# A nanobody against the sheet and tail of a fungal DRBM domain

A protein's β-sheet is an awkward surface to grip. Its edge offers backbone hydrogen bonds only to a well-aligned partner, while its face can mix greasy side chains with charges that are costly to bury. The site here, on a DRBM domain-containing protein from Polyporales, combined such a sheet with nearby loops and an N-terminal tail.

Target sequence: MAFPAAPPGTANSFFDRTGTHRFENPDHGGRKYLPQVNEWSVGTITWVCERSGGFDHLPQWDAYPVWRGEELKQFHASGQSKQRAKEDAAKKMATSGHC

Starting nanobody: QVQLVESGGGSVQAGGSLRLSCAASGNVRSIFLLGWFRQAPGKEREGVAALSAFLDRTYYADSVKGRFTVSLDNAKNTVYLQMNSLKPEDTALYYCAASTLKEISNQLDEKEYNYWGQGTQVTVSA

Structure prediction before any mutation:
Amino acid sequence: MAFPAAPPGTANSFFDRTGTHRFENPDHGGRKYLPQVNEWSVGTITWVCERSGGFDHLPQWDAYPVWRGEELKQFHASGQSKQRAKEDAAKKMATSGHC
Amino acid sequence: QVQLVESGGGSVQAGGSLRLSCAASGNVRSIFLLGWFRQAPGKEREGVAALSAFLDRTYYADSVKGRFTVSLDNAKNTVYLQMNSLKPEDTALYYCAASTLKEISNQLDEKEYNYWGQGTQVTVSA
Repeated sequence: MAFPAAPPGTANSFFDRTGTHRFENPDHGGRKYLPQVNEWSVGTITWVCERSGGFDHLPQWDAYPVWRGEELKQFHASGQSKQRAKEDAAKKMATSGHC
Repeated sequence: QVQLVESGGGSVQAGGSLRLSCAASGNVRSIFLLGWFRQAPGKEREGVAALSAFLDRTYYADSVKGRFTVSLDNAKNTVYLQMNSLKPEDTALYYCAASTLKEISNQLDEKEYNYWGQGTQVTVSA
């Protein structure tokens, strides 16, 4: 459930792009996706994080990117830390084909 | 900038019900979390219920779980707190709050909220 969302169809949506950027693959010795996506965006991403549960010593966090004001909840990911959740969300964004 | 206006407070006998309303206006798209807080005289303000827009989940203080329900009417930009089986200890000034913060650690902690209504009084008599 979201508090009222703006209508879809804003100009220059992320999903209207044909991605041309090639990211290094962390699984093959490359850099992690989060710093690469941040660099690609030139400061236009905000990462939203919320603790969703777990214990204080083993928490559950959720994160997604907001790119140029567009909430990209499709790339939502969960992890045991803010950093892990953001890294996994960045992986979804980086591999989406739209960067 | 977000504006919040509560309504629906009043006096009721124990066992009764009330529904509080909170109308949000302004940049409502930036809201990630909506919450209800209450403050009884001489006490610290405490979280009562919250609704996460991100996680599409609701959260309740143990003292109200099963009796209170938070909900959202997207068409009216209005969040509600349905309060049933009211007790004298529910007497308080009730606040609506919203968070546009990018990081939320505890949905019932008032420090997570950066926009606040003026409050509406709920009085429950024995």

All structures and outcomes below came from computer prediction, and none was tested experimentally. Mutations were always in the nanobody, and each mutant was built on, and compared with, the running best. Numbering is sequential along each chain and follows no antibody scheme.

## CDR3 and the strand edge

The first mutant was V28I+K102Y. In CDR1, Val28 had no steady contact; in CDR3, Lys102 lay against target Thr46 and shared a backbone hydrogen bond with target Cys49. Predicted binding was improved, and both mutations were carried forward. Ile28 reached target Phe3, while Tyr102 kept the lysine's contacts and added target Val48. Both covered nonpolar surface, so either could have been responsible.

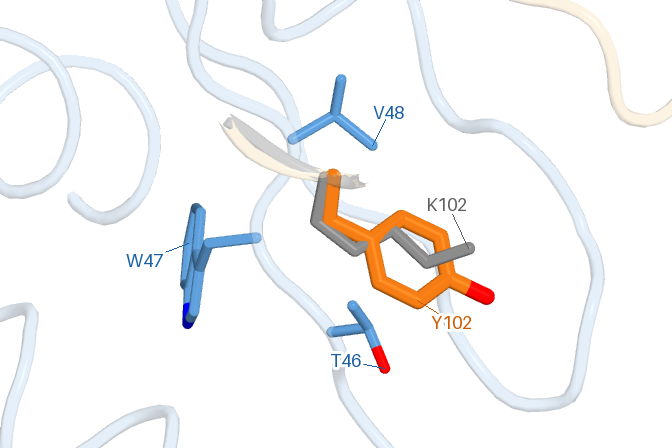
K102Y beside target Thr46, Trp47 and Val48, with the old side chain gray, the new one orange and target residues blue. Dashes in these pictures mark polar contacts in a single prediction; a bond that most other predictions lack is treated as absent in the text.

Next came R57Q+I104G. CDR2's Arg57 hydrogen-bonded to the backbone of target Ser52, and CDR3's Ile104 paired its backbone with target Cys49 and Arg51 while resting on Glu50. Predicted affinity was far lower. The model could no longer place the nanobody reliably. Glycine may have left the paired segment too flexible, though the arginine was lost at the same time.

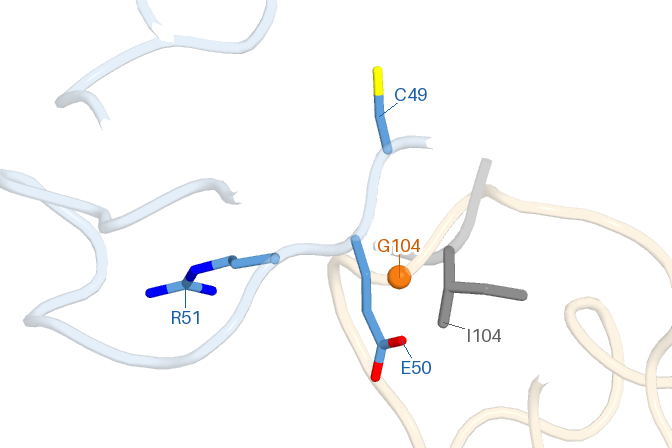
I104G, laid onto the earlier design's pose, with target Cys49, Glu50 and Arg51.

## CDR1 between sheet and tail

F32R replaced a CDR1 ring that sat on target Val48. The modelled interaction got stronger, making this the running best. Arg32 still covered Val48 and added a salt bridge to target Glu71. Arginine's hydrocarbon stem and charged tip probably suited a greasy spot with an acid beside it. The gain came despite some lost tail contacts, including Ile28's with target Phe3.

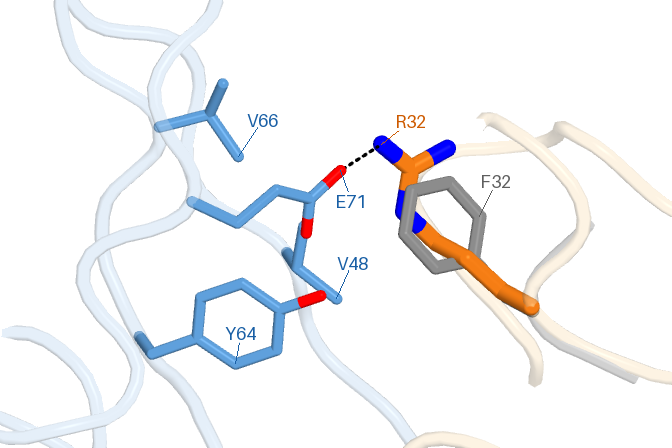
F32R with target Val48, Tyr64, Val66 and Glu71.

I28V restored the original valine where isoleucine now had no consistent partner. This was predicted to be neutral and was not kept. Val28 only grazed target Phe3, suggesting that the extra carbon mattered little at this stage.

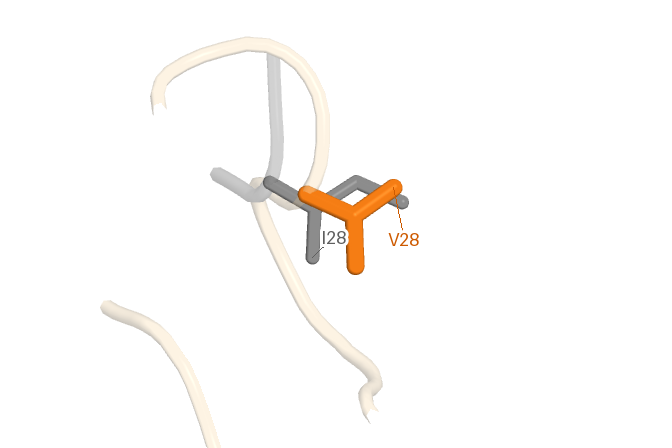
I28V, with no target residue near enough to draw.

R29Q changed a CDR1 arginine that leaned on target Pro4. Predicted binding was essentially unchanged, so arginine stayed. Gln29 merely brushed target Pro4 and Glu71; the original contact was apparently dispensable.

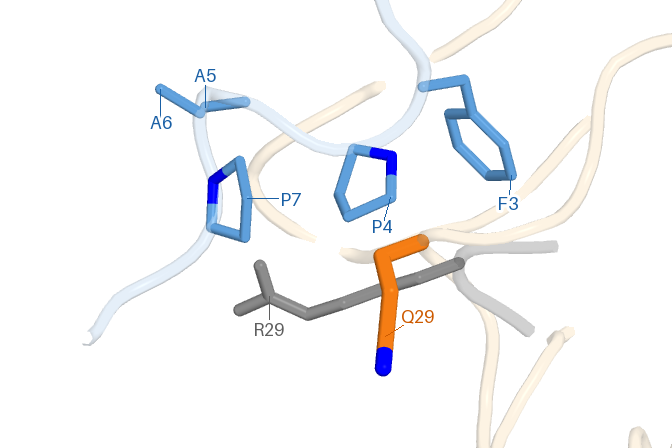
R29Q alongside the target's tail, from Phe3 to Pro7.

## CDR2 and the target's N-terminus

L33F+L51V altered CDR1's Leu33, which skimmed target Glu50, and CDR2's Leu51, which touched target Met1. This mutant was expected to be a weaker binder. Phe33 pressed against Glu50, Val51 lost Met1, and the nanobody's Phe54 traded target Glu50 and Asp62 for Pro4 and Glu71. Crowding by the new ring or lost support from the leucine could have unsettled CDR2.

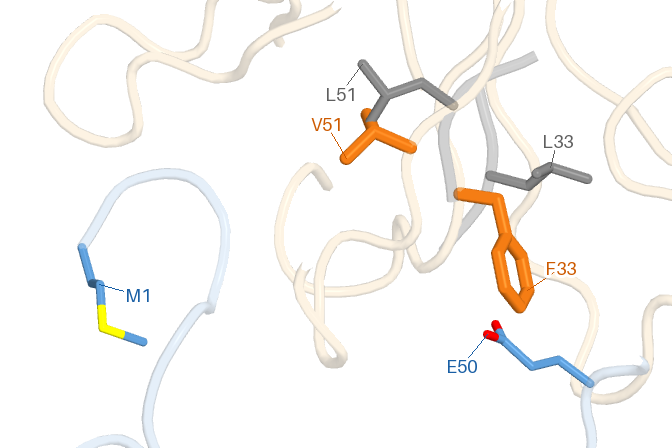
L33F and L51V with target Met1 and Glu50.

A53L enlarged a CDR2 alanine that rested against target Met1. Predicted affinity was higher, and the mutant became the running best. Leu53 settled on target Phe3, and the nanobody's Ile28 and Asn77 regained contact with that ring. The leucine seemed to complete a largely nonpolar cradle for it.

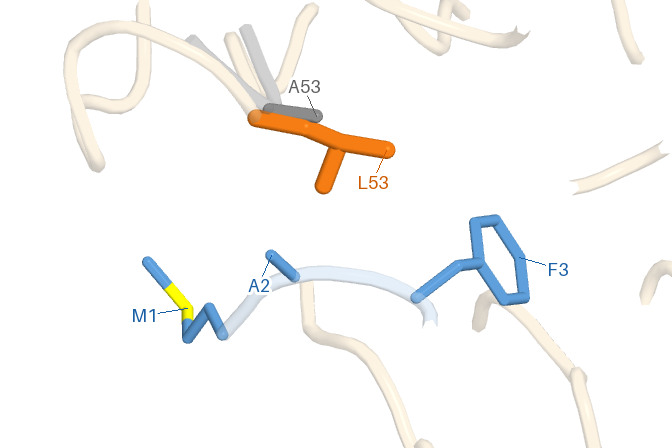
A53L with target Met1, Ala2 and Phe3.

L53D then swapped that leucine on target Phe3 for an acid of similar size. The change was predicted to be deleterious. Asp53 touched target Ala2 and formed a salt bridge with Lys73, but also sat near the like-charged Glu71. The nanobody's Phe54 and Leu55 lost some of their sheet contacts. New polar bonds, including ones from its Arg57 and Tyr59, apparently could not offset the repulsion and lost packing.

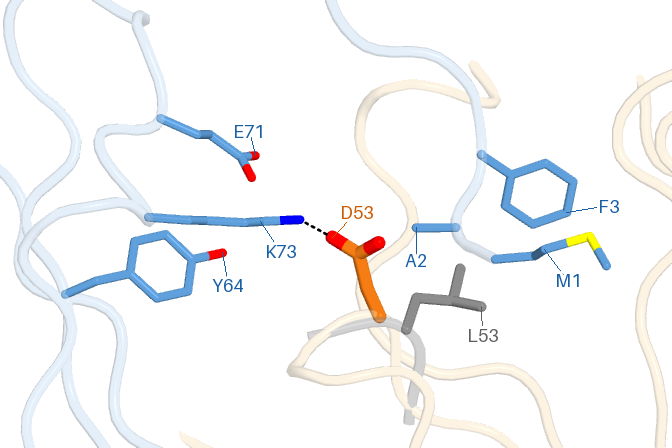
L53D with target Met1, Ala2, Phe3, Tyr64, Glu71 and Lys73.

## Across the face of the sheet

In R32S+S105T, the outgoing arginine spanned target Val48 and Glu71, while CDR3's Ser105 lay just within reach of target Arg51 and Trp61. Predicted binding was reduced. Thr105 made contact with Trp61, but Ser32 held nothing steadily. Given the earlier result for F32R, losing the arginine was the likelier cause, although this pair could not prove it.

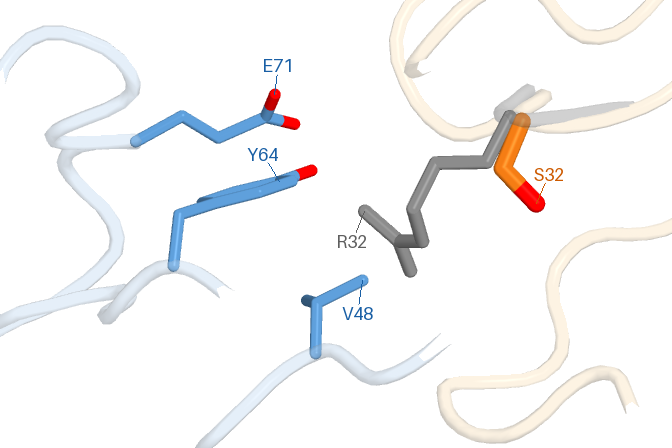
R32S with target Val48, Tyr64 and Glu71.

R57T+S105V replaced the arginine bonded to target Ser52's backbone and the same serine near target Arg51 and Trp61. Predicted affinity hardly moved, and neither mutation was kept. Thr57 had no lasting contact, and Val105 remained peripheral. Arg57's hydrogen bond thus looked expendable, which pointed toward I104G as the main trouble in the second mutant.

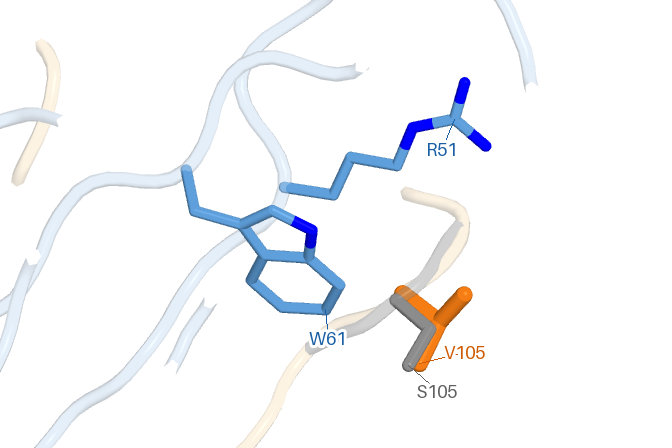
S105V with target Arg51 and Trp61.

I28Y+L55A changed the isoleucine on target Phe3 and a CDR2 leucine lying across target Glu50, Ser52 and Asp62. The modelled interaction got weaker. Tyr28 still met Phe3, whereas Ala55 only skimmed Glu50 and Ser52. The thinner coverage of the sheet was a plausible cause, but a cost from tyrosine could not be excluded.

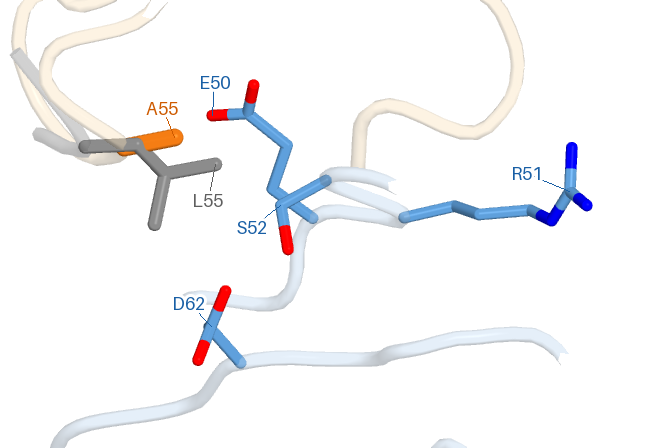
L55A with target Glu50, Arg51, Ser52 and Asp62.

D56G removed a CDR2 side chain that touched target Met1. The effect was predicted to be neutral, and aspartate was retained. Gly56 made no steady contact, so an acid against methionine had probably contributed little.

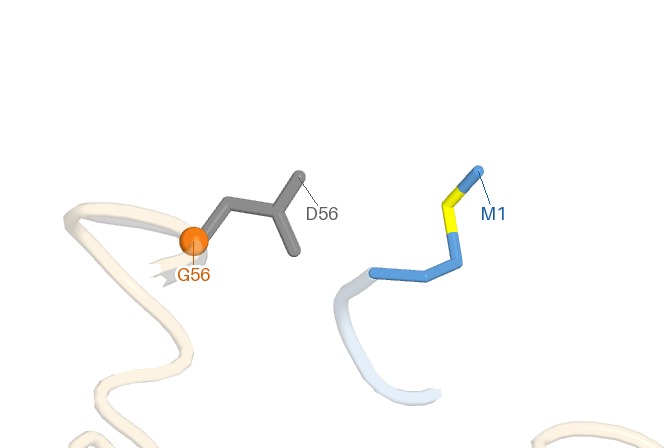
D56G with target Met1.

S52N+L55Y enlarged two CDR2 residues: the nanobody's Ser52, hydrogen-bonded to target Glu50, and Leu55, on target Glu50, Ser52 and Asp62. The result was expected to be a much weaker binder. Asn52 kept the hydrogen bond, but Tyr55 retained only Asp62, and the nanobody's Phe54 slipped off target Val48 and Glu50. Extra bulk at either position may have displaced the loop, a loss that new polar bonds from the nanobody's Arg57 did not repay.

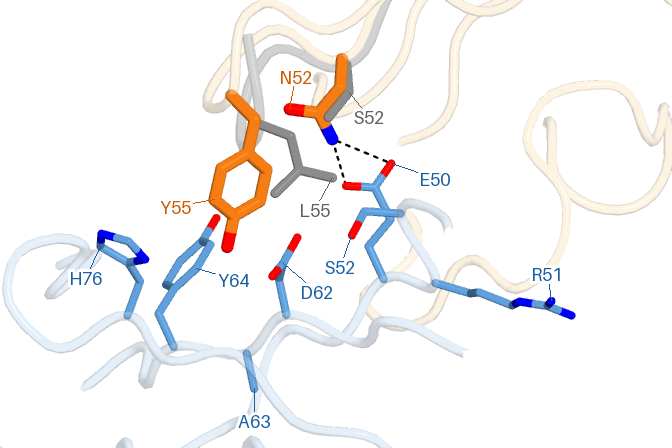
S52N and L55Y with target Glu50, Arg51, Ser52, Asp62, Ala63, Tyr64 and His76.

## The tail and the Glu50 strand

I28L moved the branch point of the side chain touching target Phe3. Predicted binding stayed about level, and isoleucine remained. Leu28 met the same ring, suggesting that exact shape was unimportant here.

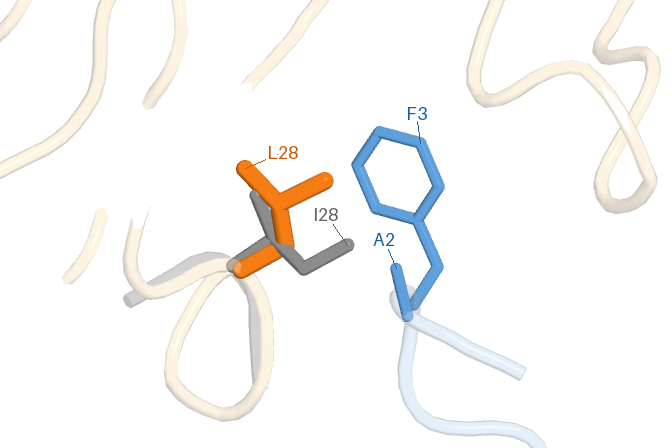
I28L with target Ala2 and Phe3.

S52E+I104M changed the nanobody serine bonded to target Glu50 and the isoleucine paired with target Cys49 and Arg51. This was predicted to be severely deleterious. No dependable binding geometry emerged. Glu52 would have put an acid beside the target's Glu50, and methionine lacks the β-branching that favors an extended backbone. Either could have undone the interface.

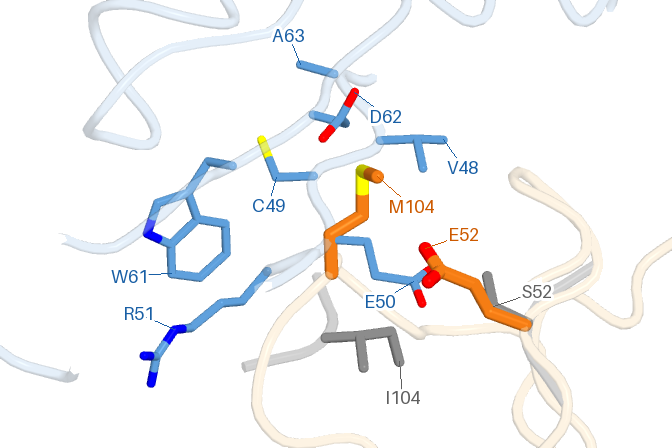
S52E and I104M, laid onto the earlier design's pose, with target Val48 to Arg51 and Trp61 to Ala63.

I28M put an unbranched chain in place of the isoleucine on target Phe3. The modelled interaction was about as strong as before, and the mutation was dropped. Met28 made no steady contact, and the nanobody's Leu34 and Leu53 also lost Phe3. The contacts did not explain why this cost so little.

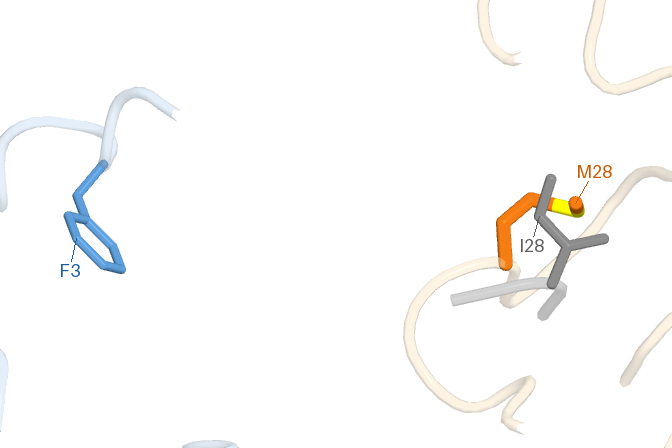
I28M with target Phe3.

R29K replaced an arginine that by now lay along target Pro4 and Pro7 and hydrogen-bonded to the backbone of Ala5. Predicted affinity showed no real change, so arginine stayed. Lys29 kept none of these contacts, again suggesting that this stretch of tail contributed little.

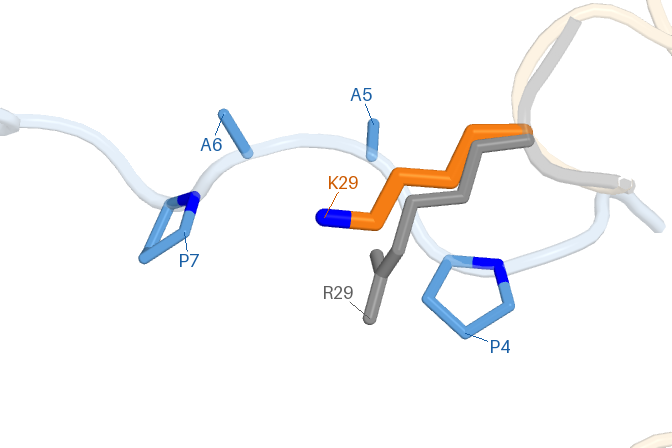
R29K with target Pro4, Ala5, Ala6 and Pro7.

## The complete interface

The best design overall was the A53L mutant, carrying V28I+F32R+A53L+K102Y. It was expected to be a far stronger binder than the starting nanobody, and its interface was modelled with confidence.

Final nanobody: QVQLVESGGGSVQAGGSLRLSCAASGNIRSIRLLGWFRQAPGKEREGVAALSLFLDRTYYADSVKGRFTVSLDNAKNTVYLQMNSLKPEDTALYYCAASTLYEISNQLDEKEYNYWGQGTQVTVSA

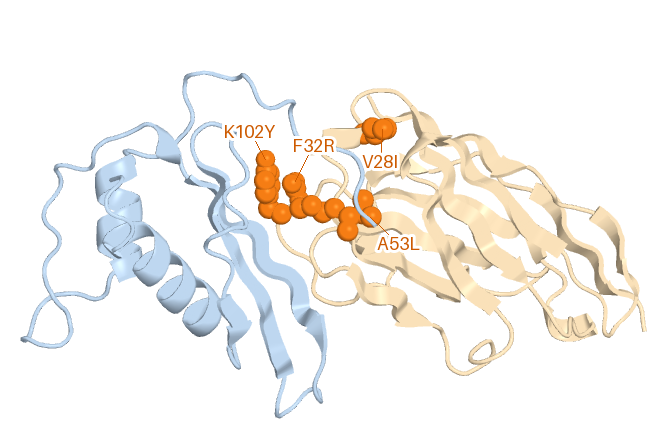
The final complex, with the target pale blue, the nanobody pale orange and side chains that differ from the start as orange spheres.

The predictions favored a binder built around the target's Cys49–Arg51 strand. Nanobody Tyr102 and Ile104 paired with its backbone, and a small hydrogen-bonding Ser52 joined Gln107 in engaging target Glu50. On the sheet's face, the favored arrangement had Leu55 beside Phe54, whose ring reached from target Val48 to His76, while nanobody Glu103 formed a salt bridge with target Lys82. Positions 54, 103 and 107 were never mutated, so their roles rested on modelled contacts alone.

The clearest predicted preferences were for a long, positive side chain at nanobody position 32, spanning target Val48 and Glu71, and a sizeable hydrophobic one at 53, next to target Phe3. Positions 28, 29, 56, 57 and 105 tolerated at least some substitutions.

The predictions argued against an acid at 53. With less certainty, because the mutations came in pairs, they also disfavored shortening Arg32, enlarging or charging the nanobody's Ser52, resizing Leu55, replacing Ile104, and combining a larger residue at 33 with a smaller one at 51. Wherever Phe54 lost part of its hold on the sheet, predicted binding fell, even when new salt bridges formed.